Engineer: This site on the chemotaxis protein CheW mixes nonpolar side chains with polar and charged ones, across strands and loops. How does a minibinder cover such a surface without stranding polar groups away from water?

The target sequence is: MTSNGEGNPSTDSSSSGQEAYCTFRVSELLFGVAVRQVQEVLRSQRTTRVPLAPFSVHGLMNLRGQIVSAIDLRKQLGLDSLTKEQSDAMNVVIRTEDGPTSLMVDEIGDVIAVQSDRFETPPETLQGPPRELIRGAFKLENELLLILDTSCVIKFAA

The starting binder, 86 residues long, is: RIDSPLDENGEPNVYVVAAFIEVMKQMEDFQEIVRNLKSLSEEEAFQKIKSFLKKFFKLNKKYSDKQIEKIAKFMEKLLREELENQ

Here is the predicted structure of the unmutated complex.
């Protein structure tokens, strides 16, 4: 029986119709990305600005010897600049085809597991973020969980 | 791309390379090169920067030896210019 614990990667809960999302706030809105896409979450990091960088790119940061772009999600999503002068932003580092990229957010939320079949298109009444950057939404008890289209976020920051 | 020190034509992007230099100054190995720049010849500094970059880029992006040499030479030039303006 060679399918023991080392050969048992398919026991994660994502295969049971649920998906887990790492959540975070930008302004008053709750966003999420799939947990499997998140490499790590970091406290506020010093970044080095790049002159003439795209509007939403805050700069470059050093992640253990890798240079990683830091995207300012407030700017990317059209939700005012980060106004807390202390740079209390948190960094959600996601995996991409070209290596890790950091998303700067206001606060880290909980990991939320939701049933995949409750996934809806973004509501037409959604105000704030460009709809093309949102894959869809889940209705929670008190608010929407807006799922980022990370490919679009990165593409528009390039 | 903002995280690539070479543009579409394979030439150094001065703004990105300058930003890379500032990030790398947070690392002790690179700081040592910068601290000793005045006492290093152009060739000595180039070789030290090249060696640093080979280790630094190994983990994330593949650059050829020729590309690393181009970046290192450009970094050495920018570092010398920065020193002259102090």
């Amino acid at each position: 029986m060679t399918s023991n614990g080392e050969g048992n990667p398919s026991t994660d809960s994502s295969s049971s119709g649920q998906e887990a999302y790492c959540t975070f706030r930008v302004s008053e809105l709750l966003f999420g990305v799939a947990v499997r896409q998140v490499q790590e979450v970091l406290r506020s990091q010093r970044t080095t600005r790049v002159p003439l960088a795209p509007f939403s790119v805050h700069g470059l940061m050093n992640l253990r010897g890798q240079i990683v772009s830091a995207i300012d999600l407030r700017k990317q999503l059209g939700l005012d600049s980060l106004t807390k002068e202390q740079s209390d932003a948190m960094n959600v580092v996601i995996r991409t085809e070209d290596g890790p990229t950091s998303l700067m957010v206001d606060e880290i939320g909980d990991v939320i597991a939701v049933q995949s079949d409750r996934f809806e298109t973004p509501p037409e009444t959604l105000q704030g973020p460009p709809r093309e950057l949102i894959r869809g939404a889940f209705k929670l008890e008190n608010e929407l969980l807006l799922i980022l289209d990370t490919s679009c976020v990165i593409k528009f920051a390039a | 791309r903002i995280d690539s020190p070479l543009d579409e034509n394979g030439e150094p992007n001065v703004y990105v390379v300058a930003a890379f230099i500032e990030v790398m100054k947070q690392m002790e190995d690179f700081q040592e090169i910068v601290r000793n720049l005045k006492s290093l010849s152009e060739e000595e500094a180039f070789q030290k920067i090249k060696s640093f970059l080979k280790k630094f880029f190994k983990l994330n992006k593949k650059y050829s030896d020729k590309q690393i040499e181009k970046i290192a030479k450009f970094m050495e030039k920018l570092l010398r210019e920065e020193l002259e303006n102090q």

Analyst: Every structure and binding outcome here is a computational prediction, with no measurement behind it. At the start, the binder's Ile2, Phe20 and Val23 lie across a patch that includes the target's Val50, Leu60 and Ile67. The binder's Tyr15, Glu22 and Phe56 add packing, and its Arg1 forms a salt bridge with the target's Asp98. Each round mutates the template, meaning the best design so far.

Engineer: What does Ile2Glu/Ala19Thr/Leu59Met do?

Analyst: Computed binding goes down sharply. In the template, the binder's loop residue Ile2 rests against the target's Val50, Ala53, Val57 and Leu60, while its Ala19 and Leu59 only graze the surface. The variant has no reliable pose. A carboxylate among nonpolar side chains is a plausible cause, though the three mutations cannot be separated.

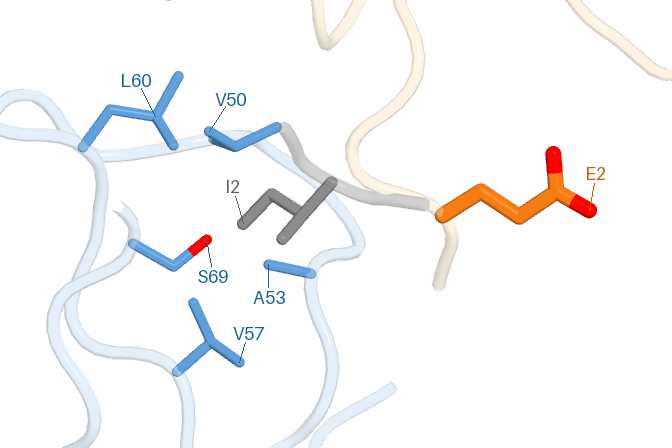
Ile2Glu, overlaid on the template's pose, with the old side chain gray, the new one orange, and the target's Val50, Ala53, Val57 and Leu60 blue. Throughout, dashed lines are the polar contacts of just the one model drawn; the text follows the consensus of the predictions, so the two can differ.

Engineer: And Glu22His/Met24Val, in helix 1?

Analyst: Computed binding drops a long way. The binder's Glu22 lies against the target's Thr48, and its Met24 brushes the target's Ile67. The variant cannot be placed with confidence, so its contacts are unknown. A ring and a branched side chain may fit this helix less well than the flexible originals.

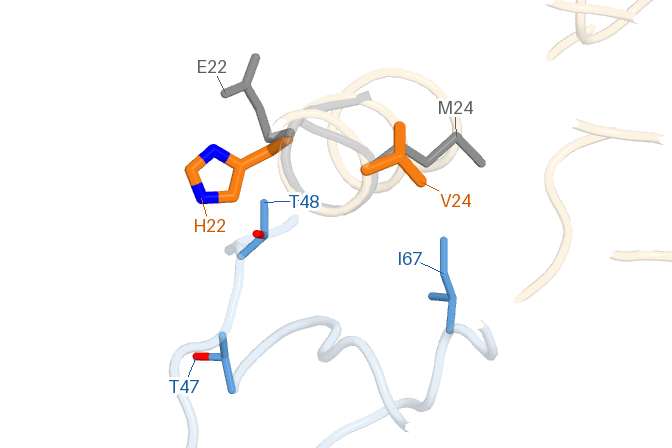
Glu22His/Met24Val, overlaid on the template's pose, near the target's Thr47, Thr48 and Ile67.

Engineer: What about Val23Ser alone?

Analyst: It sends computed binding steeply down. Val23, on the binder's first helix, fits against the target's Thr48, Asn62 and Ile67, and with serine no dependable pose emerges. Serine is smaller and polar, which suggests that this position needs nonpolar bulk despite having polar neighbors.

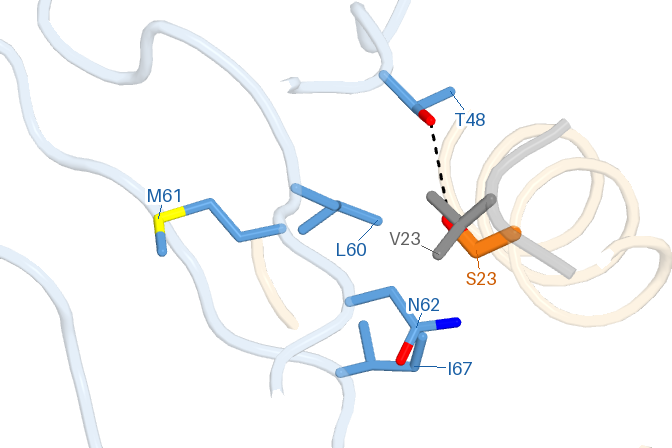
Val23Ser among the target's Thr48, Leu60, Asn62 and Ile67.

Engineer: How does Ala19Val/Phe20Asp/Val23Thr fare?

Analyst: Computed binding goes far down, and the pose is uncertain. The binder's Phe20 covers the target's Leu60 and Ile67, where aspartate would offer a charge in place of a ring. That is probably costly, but the binder also gains bulk at 19 and a hydroxyl at 23, and either could contribute.

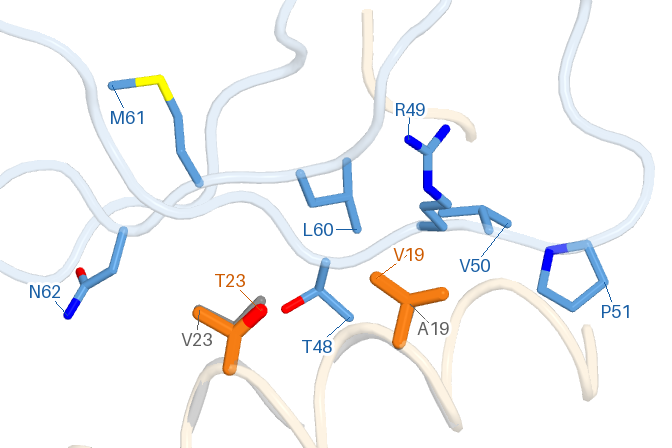
Val23Thr and Ala19Val, overlaid on the template's pose, near the target's Thr48, Val50, Leu60 and Asn62.

Engineer: What happens with Ile2Trp/Gln26Asp?

Analyst: Computed binding goes up, and this becomes the template. The binder's Trp2 keeps isoleucine's partners, reaches the target's Pro54, Ser69 and Ala158, and hydrogen bonds to the target backbone at Ala157. On helix 1, Gln26 only skims the target's Thr48 and Asn62, whereas aspartate forms a salt bridge with the target's Arg46. The broader ring, the charge pair or both could explain the gain.

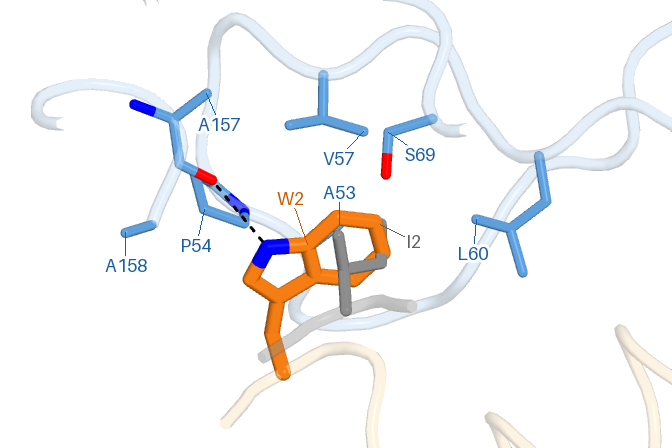
Ile2Trp beside the target's Pro54, Val57, Ser69, Ala157 and Ala158.

Engineer: And Trp2Phe/Lys62Gln?

Analyst: Computed binding falls heavily, with no trustworthy pose. Phenylalanine is aromatic, but it is smaller than tryptophan and lacks a ring NH to donate to the target's Ala157 backbone. That may matter, although the binder's loop residue Lys62, in faint contact with the target's Asp98, loses its charge in the same round.

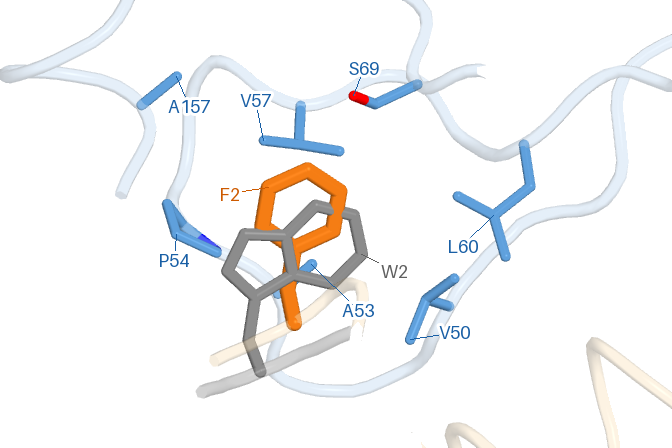
Trp2Phe beside the target's Val50, Pro54, Leu60 and Ala157.

Engineer: What comes of Tyr15Phe/Val16Leu?

Analyst: Computed binding goes down by a wide margin. On the binder's first helix, Tyr15 leans on the target's Pro51 and Leu52, and Val16 just reaches the target's Val50. The variant's placement is too uncertain to show whether the missing hydroxyl or the longer leucine is responsible.

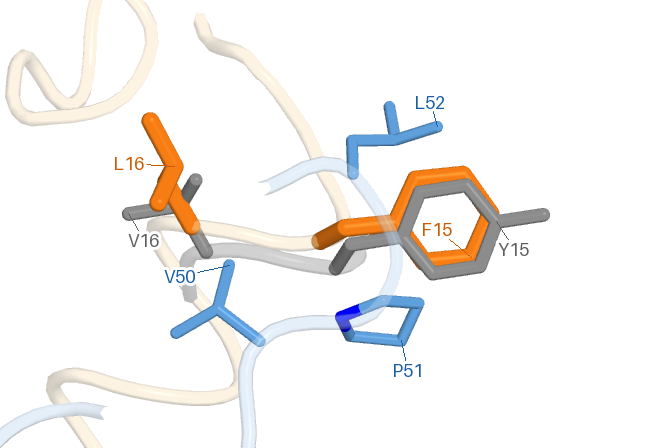
Tyr15Phe/Val16Leu next to the target's Val50, Pro51 and Leu52.

Engineer: How about Trp2Val by itself?

Analyst: Computed binding plunges, and no convincing pose remains. Valine is presumably too short to span the target from Val50 to Ala158, and its side chain cannot hydrogen bond. This single mutation suggests that being nonpolar is not enough at binder position 2.

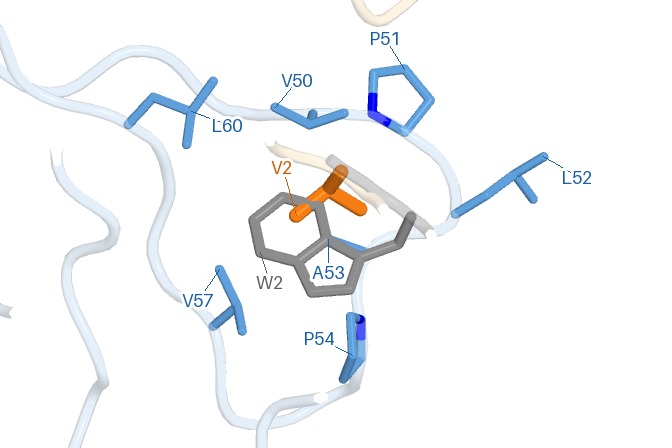
Trp2Val, overlaid on the template's pose, near the target's Val50, Ala53, Val57 and Leu60.

Engineer: What does Val23Ala/Lys62Arg give?

Analyst: A large drop in computed binding. In this template the binder's Val23 sits against the target's Leu60 and Asn62, while the variant has no settled pose. Arginine preserves the charge at 62, so the loss of valine's two methyl groups is the likelier cause, in line with Val23Ser, but it is not isolated here.

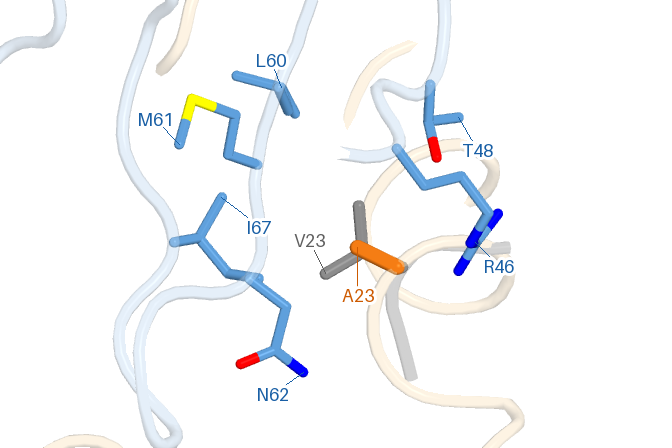
Val23Ala among the target's Thr48, Leu60, Asn62 and Ile67.

Engineer: And Phe56Leu, in helix 3?

Analyst: Computed binding rises, so the mutation joins the template. Phenylalanine contacts the target's Gly65 and Ile67, and leucine keeps only Ile67. However, the binder's Met24 now packs against that isoleucine too, and its Met27 against the target's Asn62 and Gly65. The smaller side chain may let these neighbors settle closer.

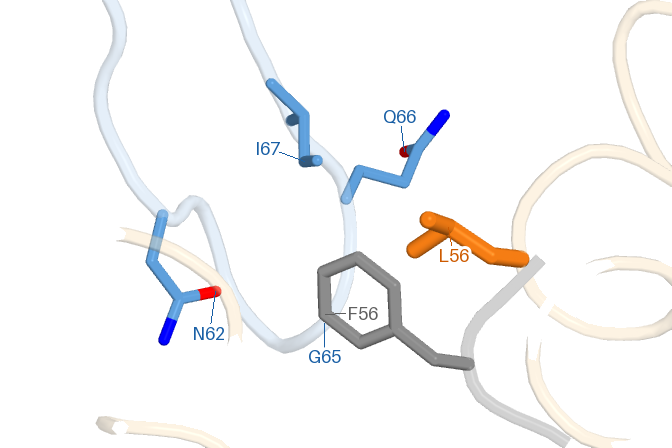
Phe56Leu near the target's Asn62, Gly65, Gln66 and Ile67.

Engineer: What about Asp26Glu/Leu59Lys/Asn60Gln?

Analyst: Computed binding goes up, and all three are carried forward. By now the binder's Asp26 makes only glancing contact with the target's Arg46 and Asn62, and glutamate restores the salt bridge, plausibly through its longer reach. In helix 3, Leu59 grazes the target's Gln66, whereas lysine has no steady partner, and Gln60 keeps asparagine's hydrogen bond to the target's Asp98 backbone. The binder's Val23 also regains the target's Thr48 and Ile67. No one mutation can take the credit.

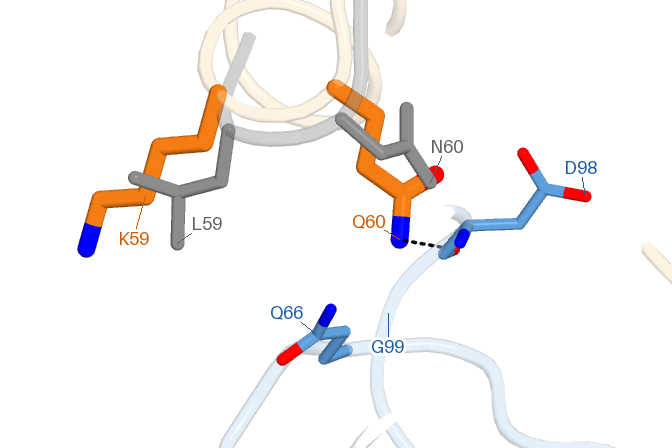
Asn60Gln and Leu59Lys near the target's Gln66, Asp98 and Gly99.

Engineer: How does Gln60Asp fare?

Analyst: Computed binding holds about level, and the template keeps glutamine. Aspartate loses the hydrogen bond and scarcely meets the target's Asp98, but the binder's Arg1 gains a salt bridge with that residue. One interaction may offset the other.

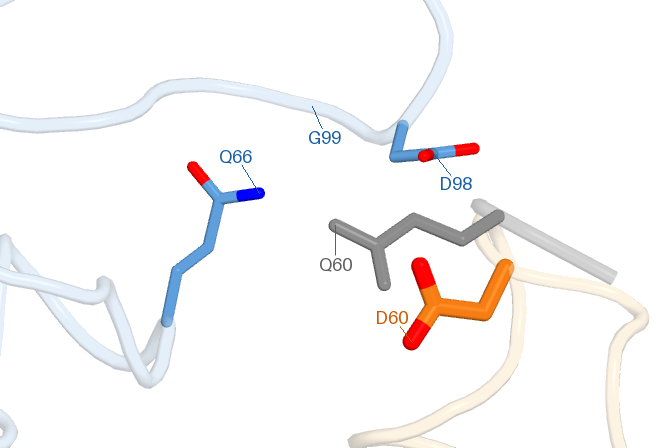
Gln60Asp near the target's Gln66, Asp98 and Gly99.

Engineer: And Phe20Tyr/Val23Thr?

Analyst: Computed binding goes down. The binder's Tyr20 still covers the target's Leu60 and Ile67. Its Thr23 hydrogen bonds to the target's Thr48 and keeps Asn62 and Ile67, but trades Leu60 for Met61. The binder's Arg1 and Asp3 also gain polar contacts, with the target's Asp98 and Ser69 respectively. The contacts do not readily explain the decline, though stripping water from the added hydroxyls may cost more than the new bonds repay.

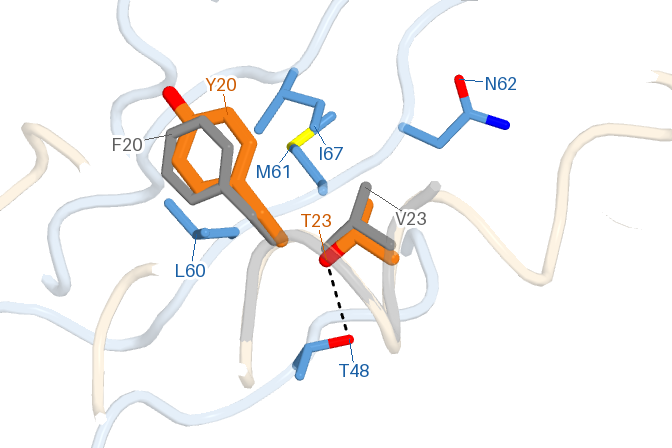
Phe20Tyr/Val23Thr among the target's Thr48, Leu60, Met61, Asn62 and Ile67.

Engineer: What happens with Val16Leu/Lys62Asn?

Analyst: Computed binding sinks sharply. Leucine, like valine, only brushes the target's Val50, and asparagine gives up lysine's faint contact with the target's Asp98. The binder gains packing through Ala19, Glu26 and Met27, but its Trp2 loses the target's Leu60. Both rounds containing Val16Leu fare badly, hinting that extra bulk there shifts the fit, though neither tests it alone.

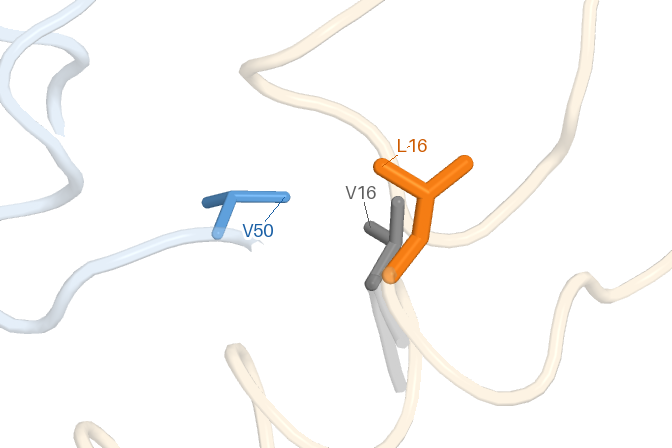
Val16Leu next to the target's Val50.

Engineer: And Tyr15Phe/Met27Val?

Analyst: Computed binding goes down steeply. The binder's Phe15 retains tyrosine's contacts with the target's Pro51 and Leu52. In the loop after helix 1, valine hardly reaches the target's Asn62 and Gly65, where methionine packs, and the binder's Val23 loses the target's Ile67. That points toward lost reach at 27, but both Tyr15Phe variants fall far, so the hydroxyl may matter too.

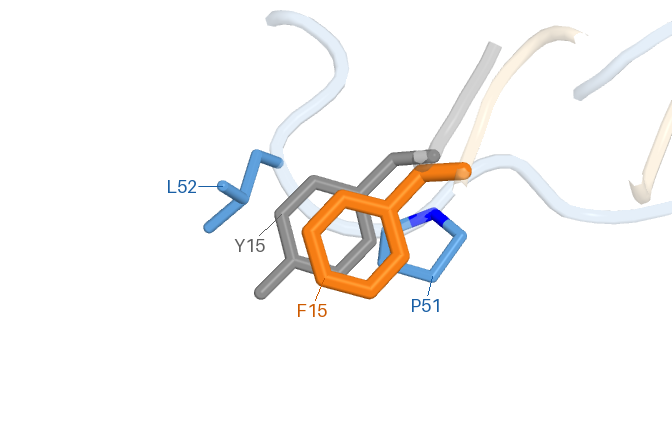
Tyr15Phe next to the target's Pro51 and Leu52.

Engineer: Which design ranks highest overall?

Analyst: The one carrying Ile2Trp/Gln26Glu/Phe56Leu/Leu59Lys/Asn60Gln relative to the start. Its computed binding is far higher than the starting binder's, and its interface is predicted with confidence.

Its sequence is: RWDSPLDENGEPNVYVVAAFIEVMKEMEDFQEIVRNLKSLSEEEAFQKIKSFLKKLFKKQKKYSDKQIEKIAKFMEKLLREELENQ

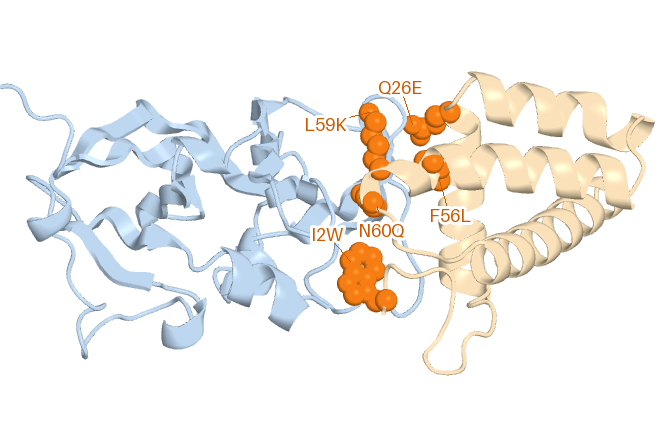
The whole final complex, with the target pale blue, the binder pale orange and side chains that differ from the start as orange spheres.

Engineer: So what does this target want from a binder?

Analyst: The predictions favor closely fitted nonpolar packing around the target's Leu60 and Ile67. On the binder, that means a broad tryptophan at 2, phenylalanine at 20, valine at 23, and leucine in preference to phenylalanine at 56, supported by methionines at 24 and 27. The binder's Tyr15 covers the target's Pro51 and Leu52. Among polar contacts, the favored design pairs Glu26 with the target's Arg46, while the hydrogen bond from its Gln60 appears replaceable.

The predictions most directly disfavor a small side chain at binder position 2 and a small polar one at 23. With less certainty, because the mutations come in combination, they also argue against negative charge at 2 or 20, added hydroxyls at 20 and 23, extra bulk at 16, shorter side chains at 24 or 27, and removing the hydroxyl at 15.